The target was a ferroxidase from Tremellomycetes, an enzyme of the kind that oxidizes ferrous iron to ferric iron; the chain modelled may be only one domain of it. The binder was a nanobody of 121 residues. Nothing here was tested at the bench: the structures and the effects on binding were all model predictions. Residues are numbered sequentially along each chain as shown.

Target sequence: MTTEEYERVSERDMDTLHENLEILCEDFGQGDWEVEYSSGVMNLTIPSHGTYVINKQPPNQQIWISSPVSGPSRFDYVGSEEEGRWVHHRRPEVKLGELLDSEMREILSSEGVDGKEWAGTGLR
Starting nanobody sequence: QVQLVESGGGLVQAGGSLRLSCAASGYTSSIVSIGWFRQAPGKEREGVAAMFLKGGRALYADSVKGRFTISRDKGKNTVYLQMDSLKPEDTATYYCAAERLLSPDEFEEQWGQGTQVTVSS

Co-folded model of the target and the binder:
């Protein structure tokens, strides 16, 4: 994909993720969860579990994550700009949105919070 | 170096079960995930199941959800694939693969030699 295409899809999806993680922190967090996104790097701090770092990696046209739950992973954009999804670089069955959704719901459950009303990350 | 050895393949009738093992040895602390792939004759290799070793989270291809379970021995570097309700279309060579983190921005994948699974009708 071109650099311009990568910048469009990655920024769109990072903005979507940021918005939904803000909702997670405000509506379902324990008052001390925090998310911020600046200069292509997103930090989600969950004191009981640690900090997620989710960043754009333009040289590889990827999104990278460092999860306190699952460790480091990197994702390629696969498909058209409008229908594609972020797929784990080595594990084709693993999608970024599904992974983050499941990890967040697991964390909420472990803290006794029913997160069913949280719509998820918004990523496919 | 990491080495992966699969075992547990064989011949089974449809509806039956098999349990595959993937034993990792060597510098296994560098492994971040272990997954199973399969390849049938004349077909492309496909991902089946994966486990992130930190936290033990498992993910599955849609074609095997509810039938296959990936698991790990506590304190061991062995990952299992429990395959239940097997179908003839599950016939393939099954490969174990480990993704390793060599440096903050360098990943490498190690593959096993594969184990044959044949499901007869």

The site on the target combined strands, loops and helices. Its strands supplied W64, S67, P72, S73, R74 and H88; its loops supplied P68 to G71 and R90 to V94; its helices supplied L99, S102, E103 and E106. Three features mattered to a binder: a basic group (R74, R90, R91), small nonpolar surfaces (P72, V94, L99), and acidic residues at E93, E103 and E106.

The starting nanobody met this surface with all three CDRs and some framework. In CDR1, V32 rested on target P72 and S33 hydrogen-bonded to R91. In CDR2, F52 lay against S70, H88, V94 and L99, while R57 engaged S102 and paired with E106. In CDR3, E99 and E109 formed salt bridges with the target's arginines, and F107 covered P72 and R74. The backbones of A49 and A50 hydrogen-bonded to E93, and that of A97 to R91. This design was the first incumbent.

**Variant 1: S33->Q with F52->Y**

Benchmarked against the incumbent, the S33->Q and F52->Y variant was predicted to rank far lower for binding. In the incumbent, S33 in CDR1 hydrogen-bonded to target R91 through both backbone and side chain, and F52 in CDR2 filled a mostly nonpolar patch at S70, H88, V94 and L99. The model gave no trustworthy placement for the variant, so its new contacts could not be read. Tyrosine's added hydroxyl may have suited that patch poorly, but the two swaps came together and neither could be blamed alone. The incumbent stayed.

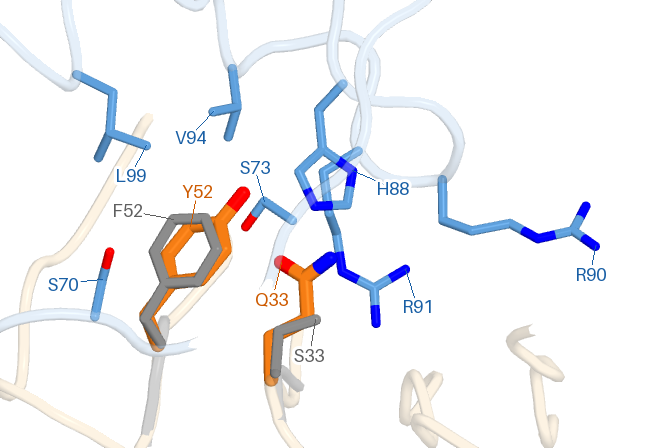
Close-up of S33->Q and F52->Y laid onto the earlier design's pose, with the old side chains gray, the new ones orange and target residues including S70, H88, R91, V94 and L99 blue. In every panel, a dashed line is a polar contact in that particular model; only those that persist from model to model count as bonds in the text.

**Variant 2: F107->N with E109->T**

Outcome of F107->N with E109->T: predicted to destabilize the complex with the target strongly. Both positions were in CDR3. F107 had covered P72 and R74 on the target, and E109 had lain against R90 and formed salt bridges with R90 and R91. The pair of swaps removed an aromatic ring and a negative charge from a surface offering a proline and several arginines, which probably hurt. With no reliable pose, the two losses could not be separated. The incumbent was kept.

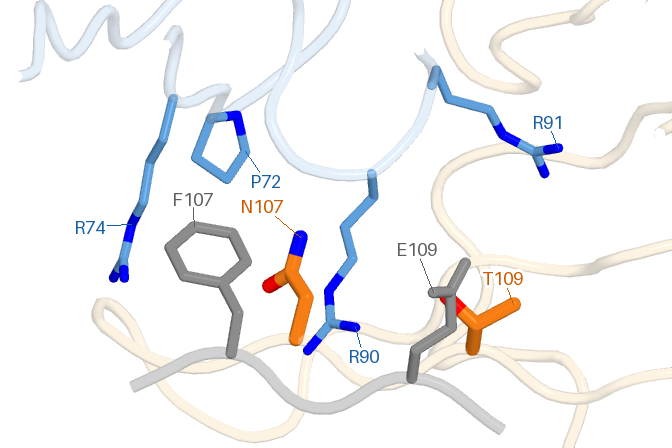
Close-up of F107->N and E109->T, with target residues P72, R74, R90 and R91.

**Variant 3: S33->N**

The S33->N variant, modelled in complex with the target, was seemingly a stronger binder, and it became the incumbent. S33 had made backbone and side-chain hydrogen bonds to R91. N33 kept a hydrogen bond to R91 and also packed against it, though the backbone bond was gone and E109 no longer formed its salt bridge with R91. Asparagine is larger than serine but still polar and uncharged, so the gain probably came from fuller contact with the arginine.

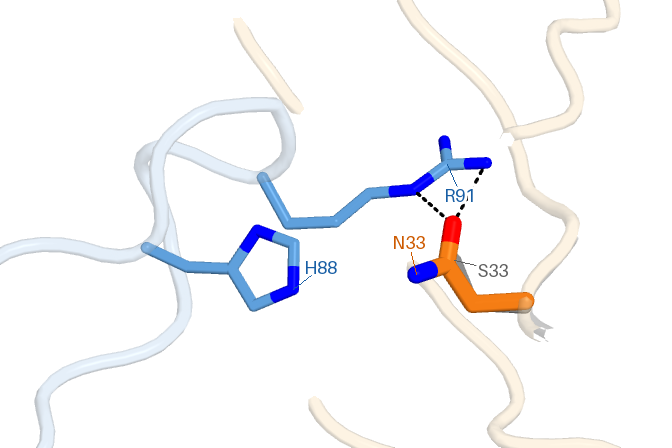
Close-up of S33->N, with target residues H88 and R91.

**Variant 4: N33->D**

For the N33->D variant, we'd have expected binding to be far weaker than the incumbent's. The swap changed an amide to a carboxylate of nearly the same size. On paper it looked favorable: D33 formed a salt bridge with target R91, replacing N33's hydrogen bond and packing, and F37 in the framework gained contact with R91. The contacts did not explain so large a predicted loss. N33 remained in the incumbent.

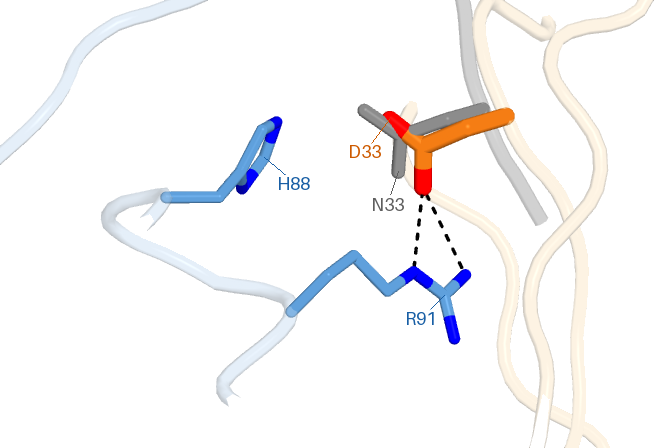
Close-up of N33->D, with target residues H88 and R91.

**Variant 5: L59->F with F107->W**

Summary for L59->F with F107->W: a predicted improvement, and both swaps were carried forward. In CDR2, L59 had touched only V94 on the target; F59 reached E93, V94 and L99. In CDR3, F107 had covered P72 and R74; W107 covered those and S73. A50 also gained contact with E93. Larger aromatic side chains probably buried more of the target at both places, but the swaps were made together, so the gain could not be divided between them.

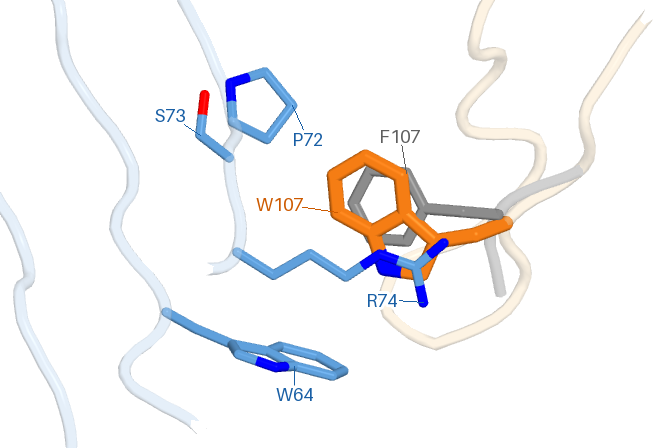
Close-up of F107->W, with target residues W64, P72, S73 and R74.

**Variant 6: N33->W with F59->W**

N33->W with F59->W probably impaired binding, and by a large margin in the prediction. In the incumbent, N33 hydrogen-bonded to target H88 and R91 and packed on R91, while F59 covered E93, V94 and L99. The swaps put a bulky indole at each position, and at 33 it replaced a compact polar group. The model could not place this variant with confidence. Excess size was a plausible cause, but nothing showed which tryptophan did the harm. The incumbent did not change.

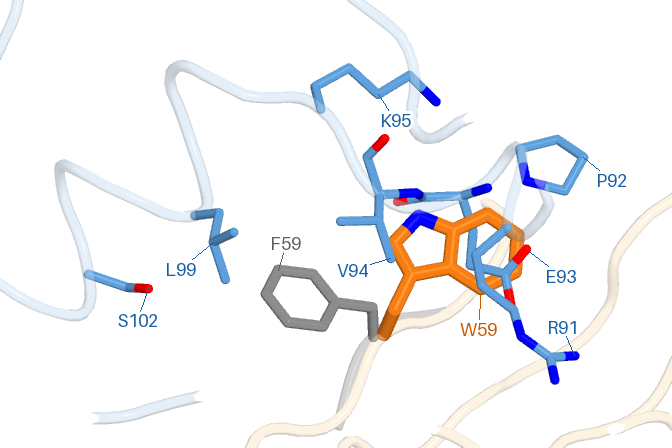
Close-up of F59->W laid onto the earlier design's pose, with target residues including R91, E93, V94, L99 and S102.

**Variant 7: I34->K**

Benchmarked against the incumbent, the I34->K variant was predicted to rank lower for binding. I34 sat in CDR1 at the margin of the interface, with only a slight contact to target R91, and K34 touched R91 just as lightly. The contacts therefore said little. Lysine did bring a positive charge near an arginine, and repulsion between the two may have contributed. I34 was retained.

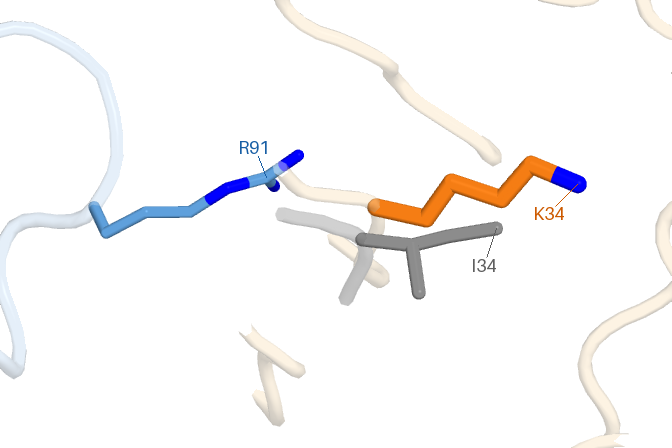
Close-up of I34->K, with target residue R91.

**Variant 8: A50->L**

Outcome of A50->L: predicted to destabilize the complex with the target. A50, in CDR2, had packed on R91 and E93 and hydrogen-bonded to E93 through its backbone. L50 packed on H88 and R91 but lost both contacts with E93. The surroundings changed too: N33 lost its hydrogen bond to and packing on R91, and F37 moved from P92 to R90 and R91, while W36 gained a backbone hydrogen bond to R91. The larger side chain probably crowded a tight spot and cost its neighbors good contacts. The incumbent kept A50.

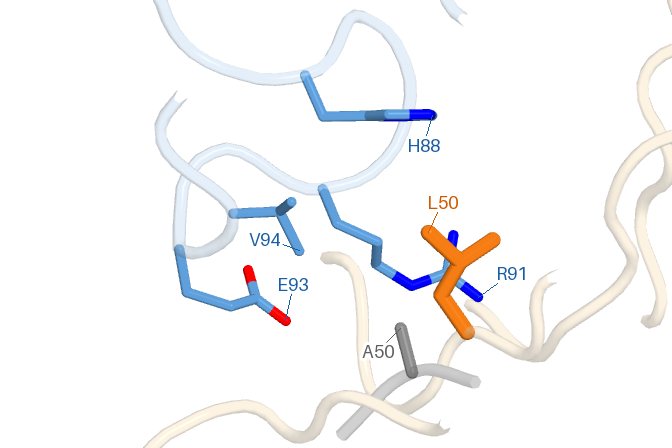
Close-up of A50->L, with target residues H88, R91, E93 and V94.

**Variant 9: F52->V**

The F52->V variant, modelled in complex with the target, was seemingly a much weaker binder. F52 was the CDR2 ring lying against S70, H88, V94 and L99. Valine is also nonpolar but much smaller, and probably could not cover the same surface. No dependable pose emerged, so this rested on what F52 had been doing rather than on any contacts seen for V52. The incumbent stood.

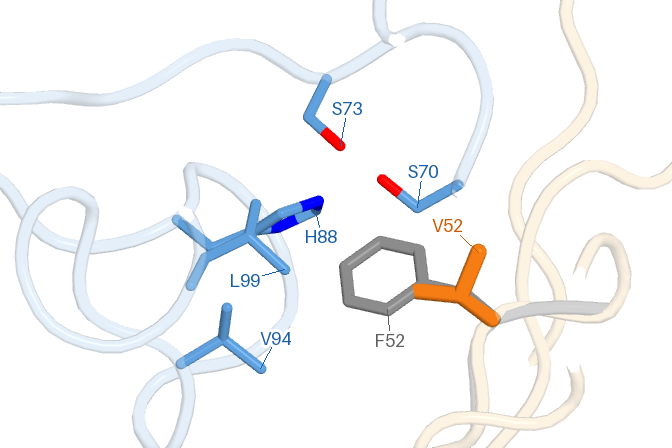
Close-up of F52->V laid onto the earlier design's pose, with target residues S70, S73, H88, V94 and L99.

**Variant 10: G55->Y**

For the G55->Y variant, we'd have expected binding to be far weaker than the incumbent's. G55, in CDR2, had made only marginal contact with target V69. Y55 packed on V69 properly, yet K54 lost its packing on S70 and A50 its packing on E93. A large ring in place of a glycine probably disturbed the loop around it, and one new contact did not make up for that. G55 stayed in the incumbent.

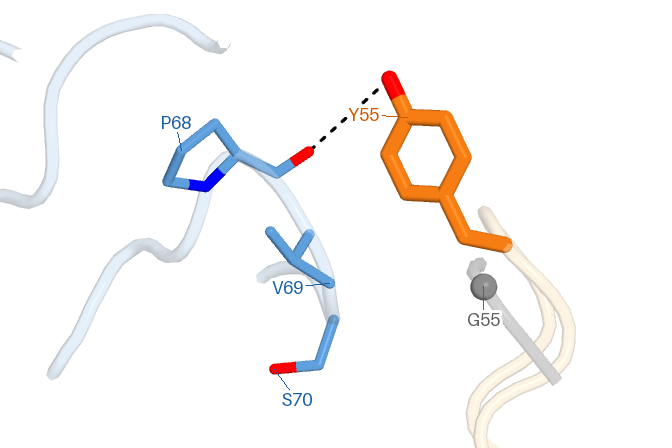
Close-up of G55->Y, with target residues P68, V69 and S70.

**Variant 11: L101->Y**

Summary for L101->Y: a predicted improvement, and the swap entered the incumbent. L101 in CDR3 had packed on target P72, and Y101 packed on the same residue, with no other change in contacts. The contact list alone did not account for the gain. Aromatic rings often pair well with proline, which may have been the reason here.

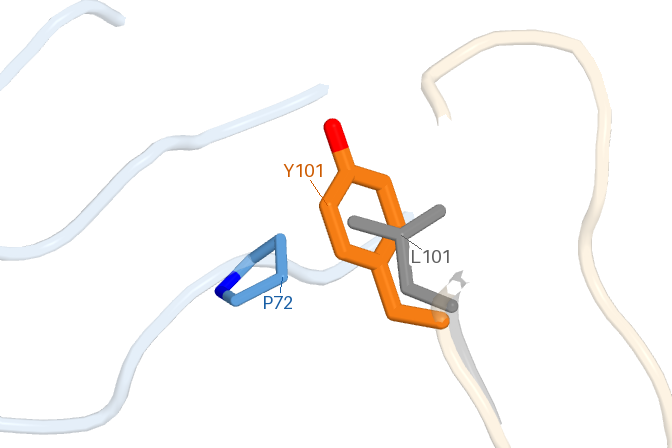
Close-up of L101->Y, with target residue P72.

**Variant 12: G35->D**

G35->D probably made little difference to binding. G35, in CDR1, had only grazed target R91. D35 packed on R91 but also placed a negative charge near E93. A50 lost its backbone hydrogen bond to E93 and its packing there, while V48 gained a backbone hydrogen bond to E93 and E99 a salt bridge with R90. Gains and losses seemed roughly to cancel. The incumbent was left as it was.

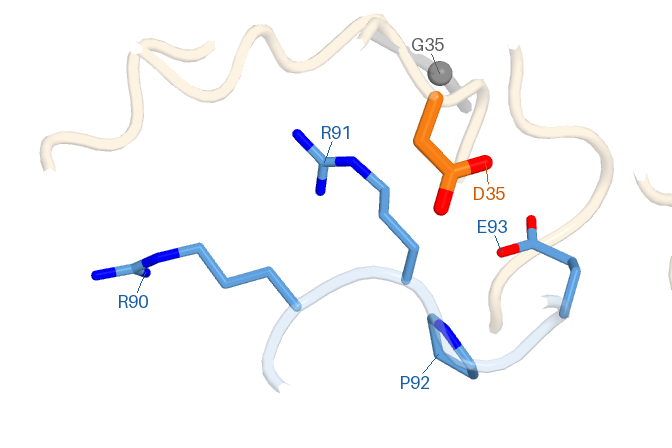
Close-up of G35->D, with target residues R90, R91, P92 and E93.

**Variant 13: F59->I**

Benchmarked against the incumbent, the F59->I variant was predicted to rank about equally for binding. F59 had packed on target E93, V94 and L99. I59 kept E93 and V94 but gave up L99, and A50 lost its packing on E93. Isoleucine was still nonpolar and fairly large, which was probably enough here; the aromatic ring did not appear essential. F59 remained.

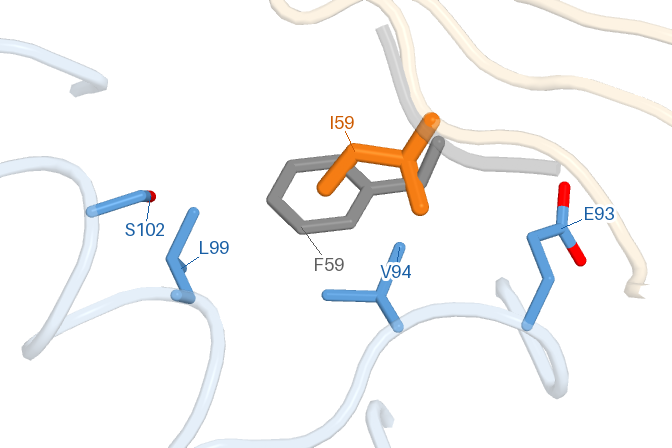
Close-up of F59->I, with target residues E93, V94, L99 and S102.

**Variant 14: F52->V**

Outcome of F52->V, made this time with Y101 in the incumbent: again predicted to destabilize the complex with the target strongly. This time there were contacts to read. F52 had covered S70, H88, V94 and L99, and V52 held only S70. The smaller side chain probably left the nonpolar part of the patch uncovered. F52 was kept.

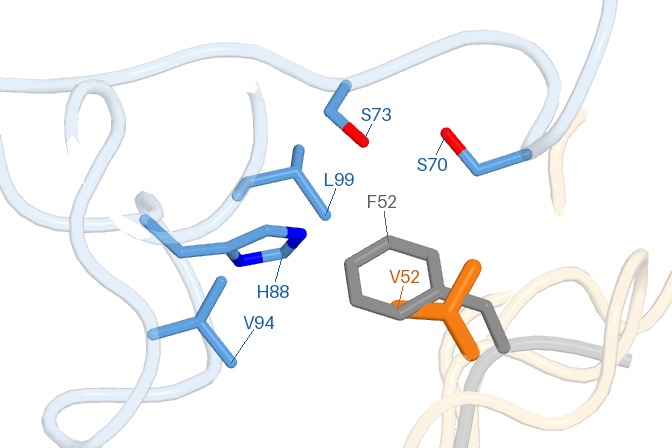
Close-up of F52->V, with target residues S70, S73, H88, V94 and L99.

**Variant 15: R57->L**

The R57->L variant, modelled in complex with the target, was seemingly not much different as a binder. That was surprising from the contacts. R57, in CDR2, had hydrogen-bonded to the side chain and backbone of S102, packed on S102 and formed a salt bridge with E106. L57 only packed on E103. The polar contacts may have been worth little overall, perhaps because burying a charge carries a cost of its own. The incumbent kept R57.

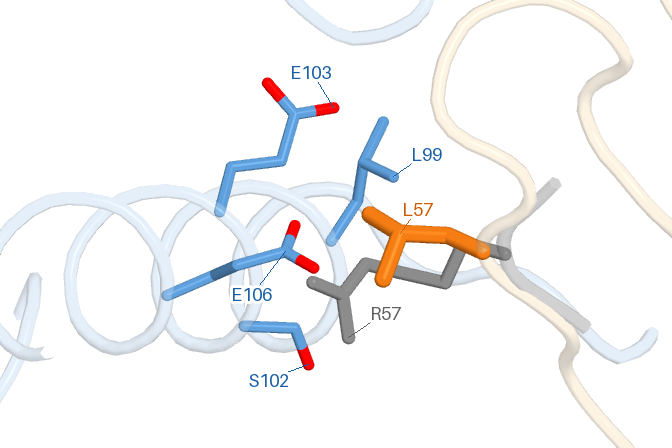
Close-up of R57->L, with target residues L99, S102, E103 and E106.

**Variant 16: P104->V**

For the P104->V variant, we'd have expected binding to be about on par with the incumbent's. P104 in CDR3 had made only a faint contact with target W64, and so did V104. One small nonpolar residue replaced another at the edge of the interface, so little was probably at stake. P104 was retained.

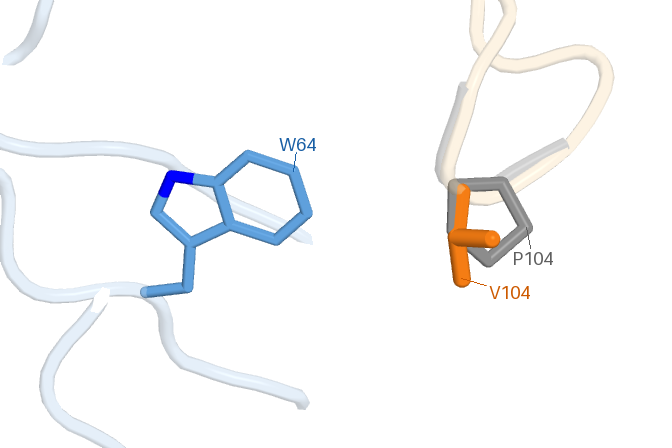
Close-up of P104->V, with target residue W64.

**Variant 17: I34->E**

Summary for I34->E: a roughly neutral change, as predicted. Like I34, E34 made only slight contact with target R91. Nearby, A50 lost its backbone hydrogen bond to E93 and its packing there, while V48 gained a backbone hydrogen bond to E93. A negative charge near R91 was probably easier to accommodate than the positive one of I34->K. The incumbent stayed in place.

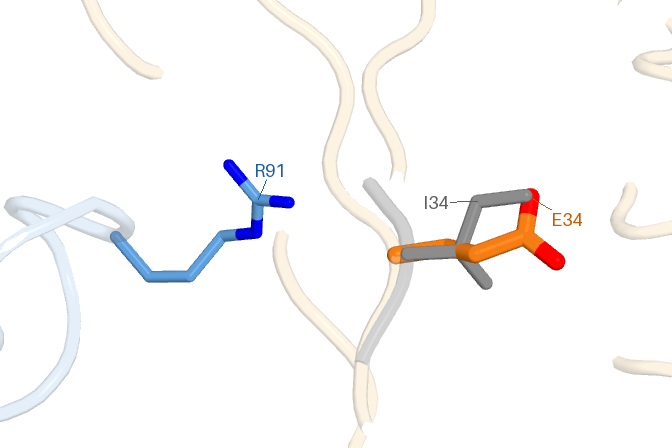
Close-up of I34->E, with target residue R91.

**The best design and what the target favored**

The best design overall was the incumbent set by L101->Y. It carried S33->N, L59->F, L101->Y and F107->W, and was predicted to bind far better than the starting nanobody.

Final nanobody sequence: QVQLVESGGGLVQAGGSLRLSCAASGYTSSIVNIGWFRQAPGKEREGVAAMFLKGGRAFYADSVKGRFTISRDKGKNTVYLQMDSLKPEDTATYYCAAERYLSPDEWEEQWGQGTQVTVSS

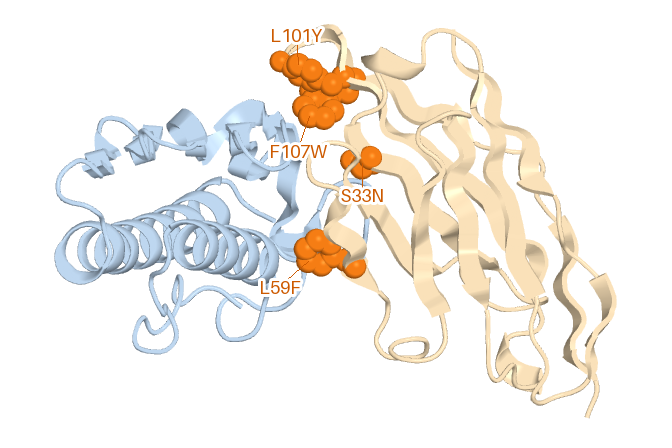
The whole final complex, with the target pale blue, the binder pale orange and the side chains that differ from the start shown as orange spheres.

The predictions favored a binder that covered the target's nonpolar patches with well-sized side chains and met its arginines with compact polar or acidic ones. Binder position 52 gave the clearest lesson. Phenylalanine spanned S70, H88, V94 and L99, and valine was predicted to be far worse both times it was tried. Tyrosine also fared badly there, but only alongside S33->Q.

Position 33, facing R91, favored asparagine. Serine was weaker and aspartate far weaker despite its salt bridge, so an added charge pair was no guarantee of a gain. Glutamine and tryptophan appeared only in losing pairs, which left their own effects open.

Around P72, the predictions favored aromatic residues: tyrosine at 101, and probably tryptophan at 107, although the latter arrived together with L59->F. E109 was worth keeping for its salt bridge with R90, but it was only ever changed along with F107, so its own value was unproven. Position 59 needed a nonpolar side chain facing V94; phenylalanine and isoleucine looked interchangeable, and tryptophan was doubtful.

Small residues were best left small at 50 and 55, where leucine and tyrosine disturbed neighboring contacts. Position 34 tolerated glutamate better than lysine, which argued against adding positive charge beside R91. Positions 35, 57 and 104 accepted the single swaps tried with little predicted effect, leaving them as the freer places for further change.